# Mutations of a nanobody modelled against a Paraburkholderia DUF4279 protein

The target was a DUF4279 domain-containing protein from Paraburkholderia.

Target sequence: MSACARTYVTLCIYGSDADTMNRMADEIKMSPTRTSNKNGLLGWFFDTKELDSVDVADHLDLLLRELEAYGVDMKKIKEMGCWYRTYCFWSSVSGNGGPALGPKQMAALASLDMELHFDLWFDPPEEE

Starting nanobody, numbered sequentially along the chain: QVQLQESGGGLVQPGGSLRLSCAASGSYSINNIFGWYRQTPGNQRELVATISSYGTTNYADSLKGRFTISRENAENTVYLQMNSLKPEDTAIYYCKYLKEIRPGEFYEYWGQGTQVTVSS

All structures and binding effects described here were computed, and none were measured.

## 1. Position 30

The first mutant had leucine in place of Ile30, a CDR1 residue that lay against target His117. The mutation was predicted to be tolerated, and the starting design remained the parent. Leu30 kept that contact and also reached target Arg85, suggesting that either hydrophobic shape could fit.

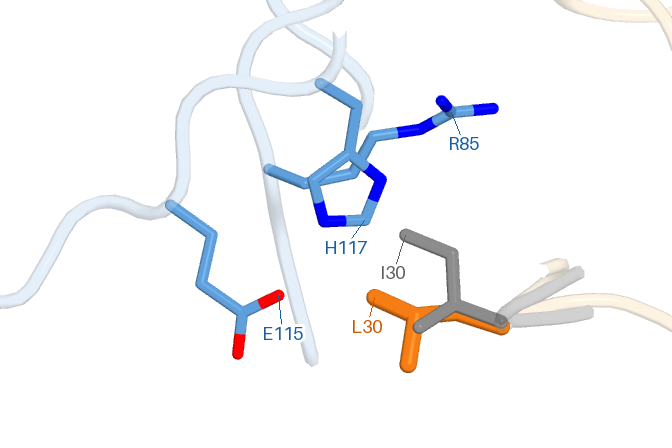
Leucine in place of Ile30 near target Arg85, Glu115 and His117, with the old side chain gray, the new one orange and target residues blue. Dashes in these pictures mark polar contacts in a single prediction; only those that persist from model to model count as bonds in the text.

## 2. Position 103

Tyrosine was put in place of Pro103 in CDR3. The proline nestled against target Thr10, Cys12, Phe45 and Tyr87, and its backbone hydrogen-bonded to target Arg34. Predicted binding was greatly reduced. No reliable pose emerged, perhaps because a large aromatic side chain could not reproduce proline's compact fit.

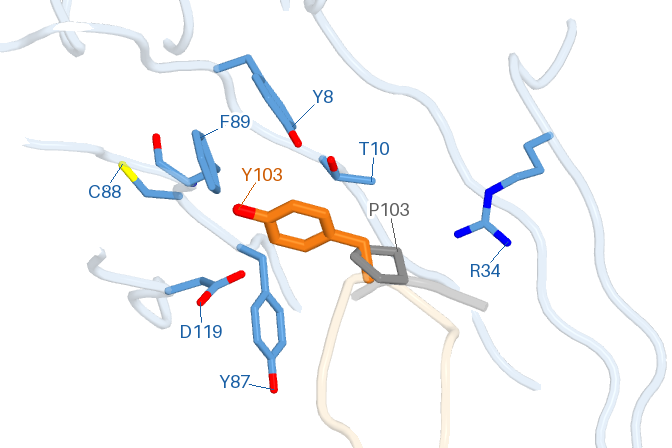
Tyrosine in place of Pro103, with target Thr10, Arg34, Tyr87 and neighboring residues.

## 3. Position 103

This mutant carried glycine in place of Pro103, the residue seated by target Thr10, Cys12, Phe45 and Tyr87. It was far less likely to bind, by the model, and again could not be placed with confidence. Since both a larger and a smaller residue fared badly, proline probably supplied a matching nonpolar surface and a restrained backbone.

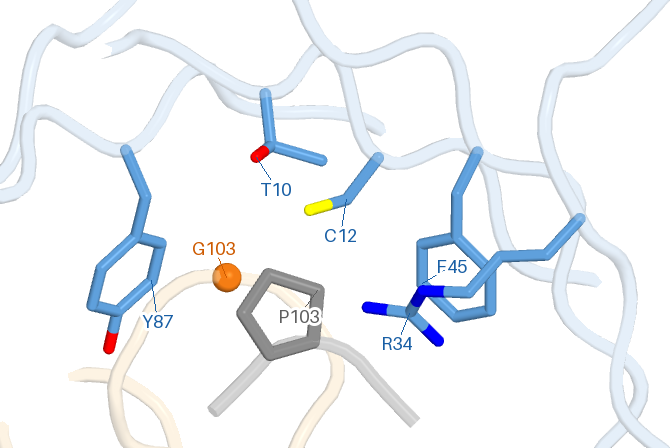
Glycine in place of Pro103, with target Thr10, Cys12, Arg34, Phe45 and Tyr87.

## 4. Positions 54 and 56

CDR2 received glutamine in place of Tyr54 and valine in place of Thr56, both of which had rested on target Trp83. The pair was predicted to be advantageous, and this mutant became the parent.

Both new residues still met Trp83, while Gln54 also touched target Glu115 and hydrogen-bonded to the backbone of target Tyr84. Binder Asn31 and Asn58 gained contact with target Arg85 and Ser16, respectively, and contacts with target Lys38 and Leu41 thinned. A flexible amide may have suited the available backbone, and valine the nonpolar indole ring, but their contributions were not separated.

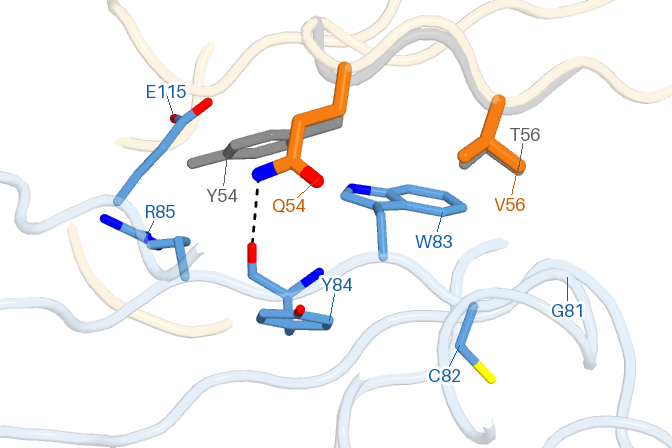
Glutamine in place of Tyr54 and valine in place of Thr56, near target Trp83, Tyr84 and Glu115.

## 5. Position 29

Phenylalanine was introduced in place of Ser29, a CDR1 residue with no persistent target contact. Predicted binding was improved, and the mutation joined Gln54 and Val56 in the parent. Phe29 made no lasting contact either, so the interface did not explain the gain.

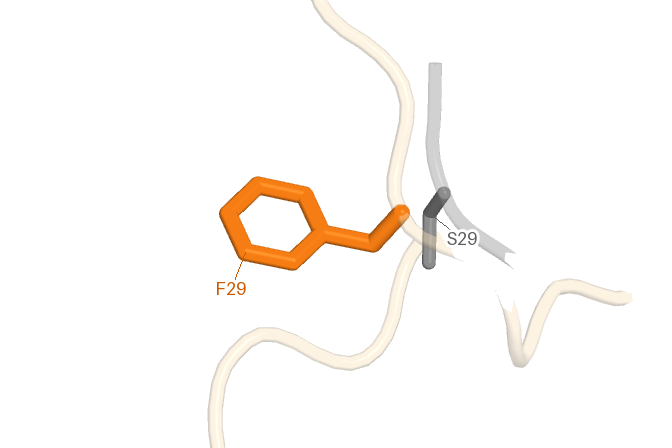
Phenylalanine in place of Ser29, with no target residue close enough to be drawn.

## 6. Positions 53 and 102

The mutations were tyrosine in place of Ser53, which had no stable target contact, and glycine in place of Arg102, which grazed target Tyr87, Asp119 and Trp121. This mutant was inferior to the parent by the score.

Tyr53 found no partner, and Gly102 only brushed target Tyr14 and Tyr87. Despite gains elsewhere, binder Gln54 lost its hydrogen bond to target Tyr84 and its contact with target Glu115. The neighboring tyrosine may have disturbed CDR2.

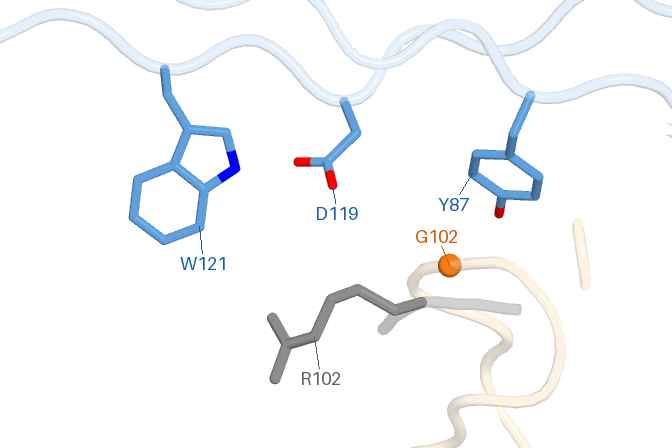
Glycine in place of Arg102, with target Tyr87, Asp119 and Trp121.

## 7. Positions 30 and 58

Serine in place of Ile30 was combined with lysine in place of Asn58. The original residues touched target His117 and Ser16, respectively. Predicted binding was essentially unchanged, and the parent was kept. Lys58 added a hydrogen bond to the Ser16 backbone, while Ser30 hardly reached His117. These changes may have offset each other, or both mattered little.

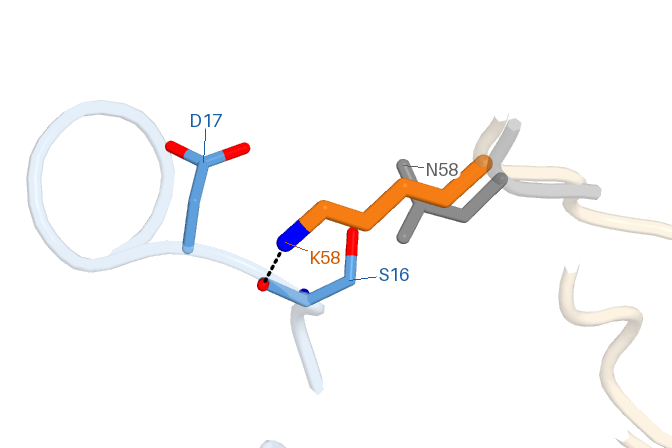
Lysine in place of Asn58, with target Ser16 and Asp17.

## 8. Positions 54 and 102

This mutant had methionine in place of Gln54 and phenylalanine in place of Arg102. Gln54 had contacted target Trp83 and Glu115 and bonded to the Tyr84 backbone, whereas Arg102 had skimmed target Tyr87, Asp119 and Trp121. Together the mutations were expected to hurt.

Met54 lay against Trp83 and Tyr84 without the hydrogen bond, and Phe102 only grazed Tyr87. Binder Pro103 lost target Thr10, although binder Glu105 gained a salt bridge to target Lys38. Loss of the amide was a plausible cause, but was not isolated.

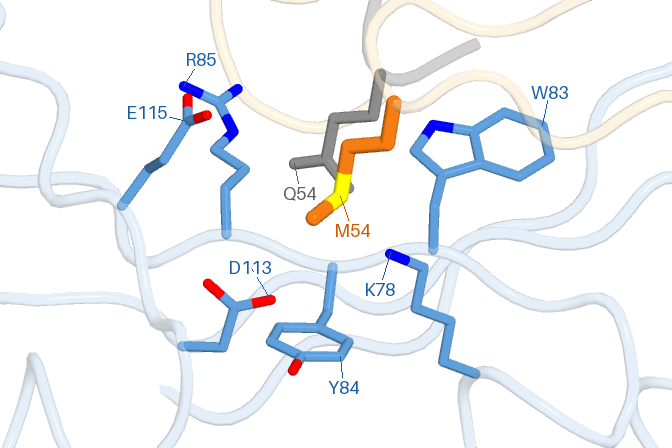
Methionine in place of Gln54, near target Trp83, Tyr84 and Glu115.

## 9. Position 107

Aspartate was placed in CDR3 in place of Tyr107, which did not consistently touch the target. By the model, the mutant was about as likely to bind as the parent, which was retained. Asp107 also stayed unengaged, probably explaining why so different a side chain mattered so little.

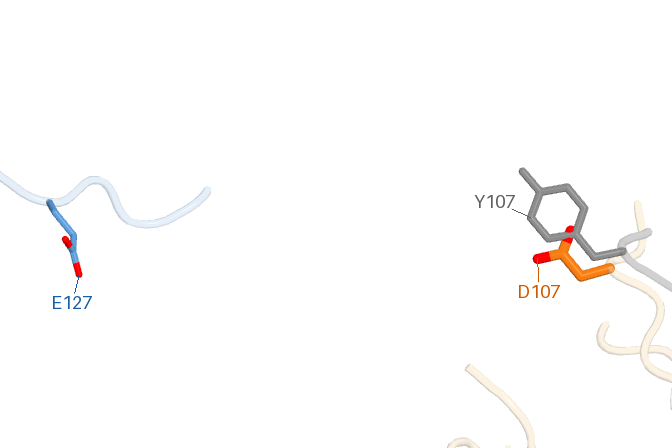
Aspartate in place of Tyr107, with target Glu127.

## 10. Positions 31 and 58

Glutamate in place of Asn31 accompanied histidine in place of Asn58. The asparagines had adjoined target Arg85 and Ser16, respectively. The combination was predicted to be tolerated, without displacing the parent.

His58 stayed against Ser16. Glu31 hydrogen-bonded to target Trp83 and formed a salt bridge with Arg85, but binder Glu100 lost its own bridge to that arginine. The charge pair thus seemed to have moved, with no net benefit.

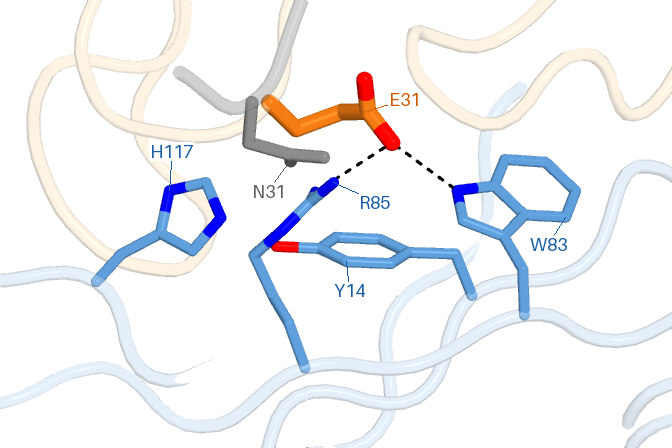
Glutamate in place of Asn31, with target Tyr14, Trp83, Arg85 and His117.

## 11. Positions 30 and 100

The next mutant carried valine in place of Ile30, beside target His117, and lysine in place of Glu100. This CDR3 glutamate lay against target Tyr14, hydrogen-bonded to it and paired with target Arg85. The mutations were predicted to be severely damaging, and no dependable pose was obtained. Because position 30 had accepted other residues, a positive charge facing Arg85 was the likelier cause, though it was not tested alone.

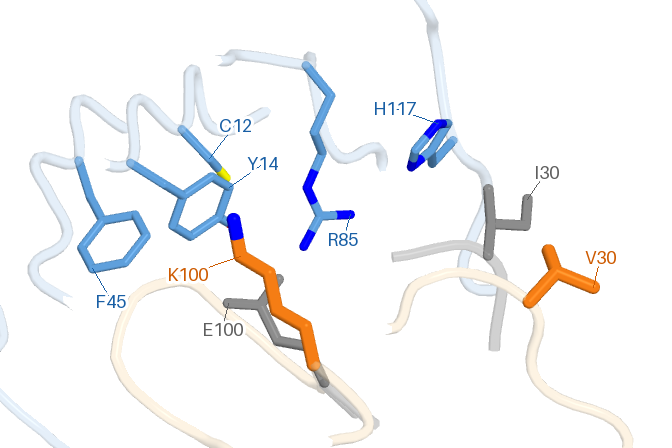
Valine in place of Ile30 and lysine in place of Glu100, laid onto the parent's pose near target Tyr14, Arg85 and His117.

## 12. Position 52

Arginine was put in place of Ser52, a CDR2 residue touching target Trp83. Predicted binding was reduced. Arg52 hydrogen-bonded to the backbones of target Ser16, Asn39 and Gly40, but the pose shifted. Binder Gln54 lost its bond to target Tyr84, and CDR1 traded contacts. The long side chain apparently could not be accommodated without moving the nanobody.

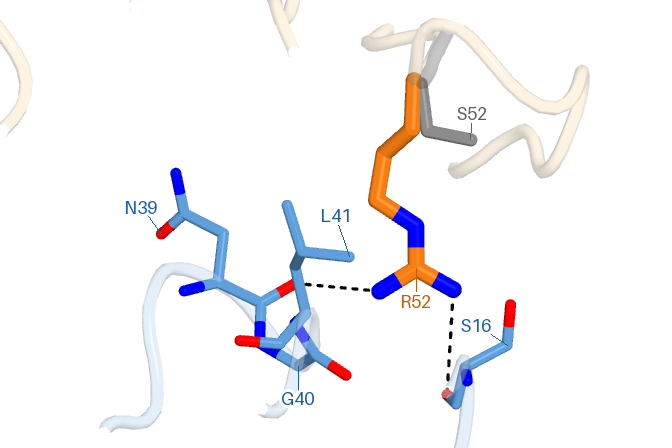
Arginine in place of Ser52, with target Ser16, Asn39, Gly40 and Leu41.

## 13. Positions 103 and 104

CDR3 received glutamate in place of Pro103 and serine in place of Gly104. The proline had fitted against target Thr10, Cys12, Phe45 and Tyr87, while the glycine lightly touched target Arg34, Ser36, Lys38 and Phe45. By the score, the mutant was markedly inferior.

Glu103 formed a salt bridge with Arg34 and a hydrogen bond to Thr10, and Ser104 also bonded to Arg34. However, position 103 no longer met Cys12 or Phe45. The polar gains probably could not replace proline's nonpolar fit and rigidity.

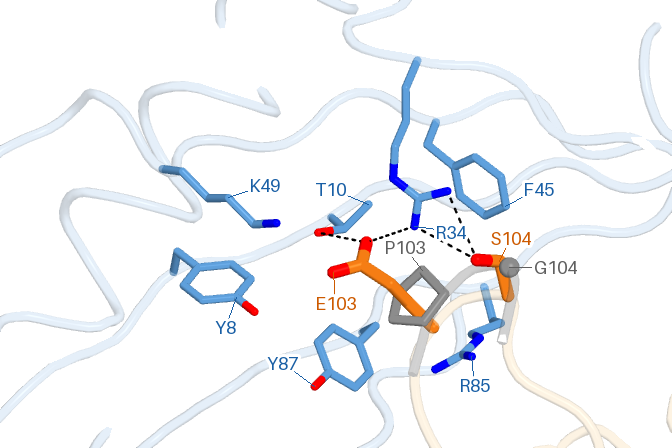
Glutamate in place of Pro103 and serine in place of Gly104, near target Thr10, Arg34, Phe45 and Tyr87.

## 14. Positions 30 and 52

Methionine in place of Ile30 was paired with glutamine in place of Ser52, at positions contacting target His117 and Trp83, respectively. The model made this mutant less likely to bind than the parent.

The pose shifted, with Met30 reaching target Cys12 and Tyr87 and Gln52 only skimming target Ser16, Gly40 and Trp83. Binder Gln54 again lost its hydrogen bond. The resemblance to the Arg52 mutant suggested limited room at position 52, although methionine may have contributed.

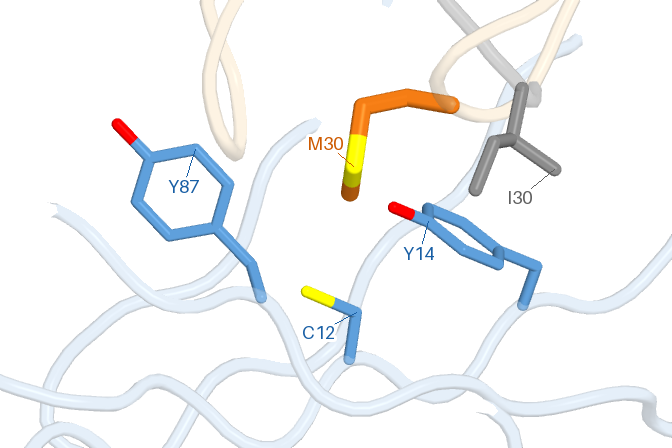
Methionine in place of Ile30, with target Cys12, Tyr14 and Tyr87.

## 15. Position 102

Glycine in place of Arg102 was tested alone, removing a side chain that grazed target Tyr87, Asp119 and Trp121. Predicted binding was effectively unchanged, and the parent stood. Gly102 brushed target Tyr14 and Tyr87, and binder Gln54 kept its hydrogen bond. The arginine therefore appeared dispensable, implicating Tyr53, alone or in combination, in mutant 6.

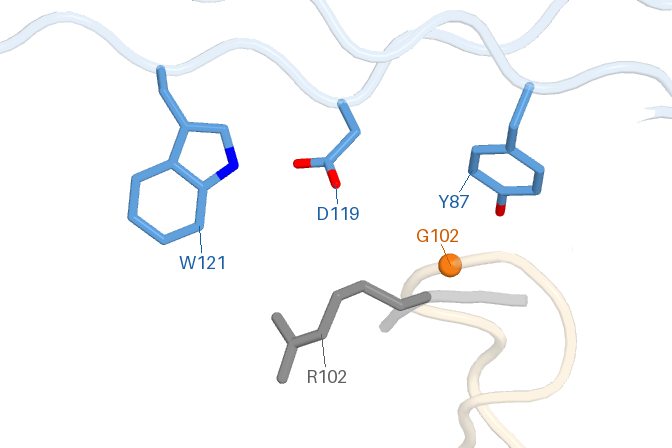
Glycine in place of Arg102, with target Tyr87, Asp119 and Trp121.

## 16. Positions 104 and 108

The mutations were lysine in place of Gly104, which lay loosely by target Arg34, Ser36, Lys38 and Phe45, and aspartate in place of Glu108, which hydrogen-bonded to target Asn39. They were expected to hurt substantially.

Lys104 pressed against Arg34, Ser36 and Phe45, bringing like charges together, and binder Pro103 lost its backbone bond to Arg34. The shorter Asp108 scarcely reached Asn39. Repulsion, crowding and the lost bonds could each have contributed, outweighing a new salt bridge between binder Arg102 and target Asp119.

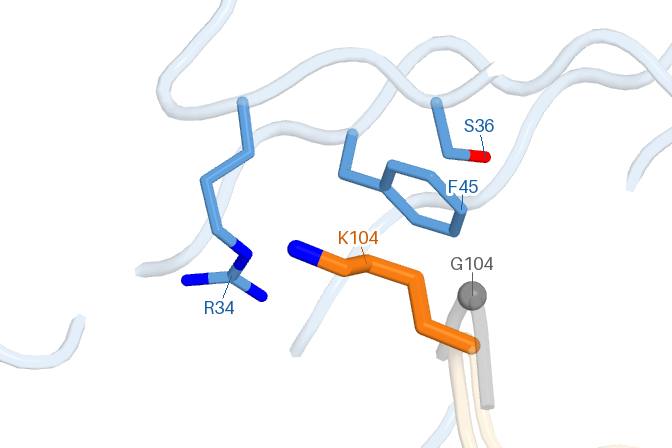
Lysine in place of Gly104, with target Arg34, Ser36 and Phe45.

## 17. Position 30

This mutant had only serine in place of Ile30, the neighbor of target His117. It was level with the parent by the score and was not carried forward. Ser30 still touched His117, while binder Asn31 moved from target Arg85 to Tyr14. A large hydrophobic side chain seemed unnecessary here.

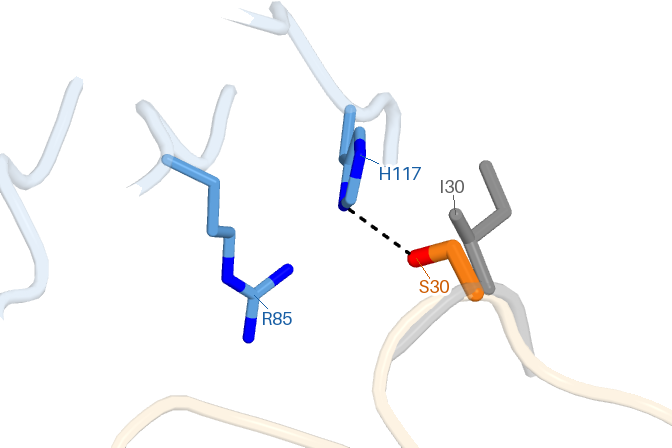
Serine in place of Ile30, with target Arg85 and His117.

## What the predictions favored

The best design was mutant 5, with phenylalanine in place of Ser29, glutamine in place of Tyr54 and valine in place of Thr56. It was far superior to the starting nanobody by the score, and its modelled interface was moderately confident.

Final sequence: QVQLQESGGGLVQPGGSLRLSCAASGSYFINNIFGWYRQTPGNQRELVATISSQGVTNYADSLKGRFTISRENAENTVYLQMNSLKPEDTAIYYCKYLKEIRPGEFYEYWGQGTQVTVSS

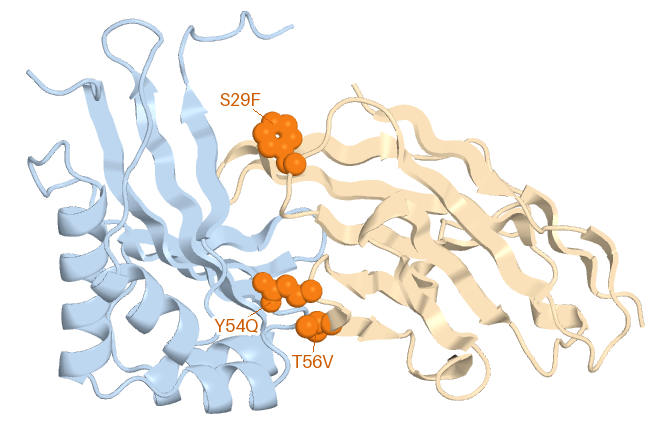
The final complex, with the target pale blue, the nanobody pale orange and side chains differing from the start as orange spheres.

The predictions favored a binder anchored on the target's strands. In CDR3, this meant proline at 103 against target Thr10, Cys12, Phe45 and Tyr87, glycine at 104 beside target Arg34, and glutamate at 100 facing target Tyr14 and Arg85. In CDR2, they favored a small residue at 52 and the Gln54 and Val56 pair on target Trp83, with the glutamine bonded to the target Tyr84 backbone. Phe29 was preferred for reasons the contacts did not reveal, while binder positions 30, 58, 102 and 107 accepted some variation.

The model disfavored replacing Pro103, lengthening side chain 52 and, on evidence from paired mutations, adding bulk at 53 or placing lysine opposite target Arg34 or Arg85. New hydrogen bonds and salt bridges did not rescue predicted binding when they came at the expense of this fit.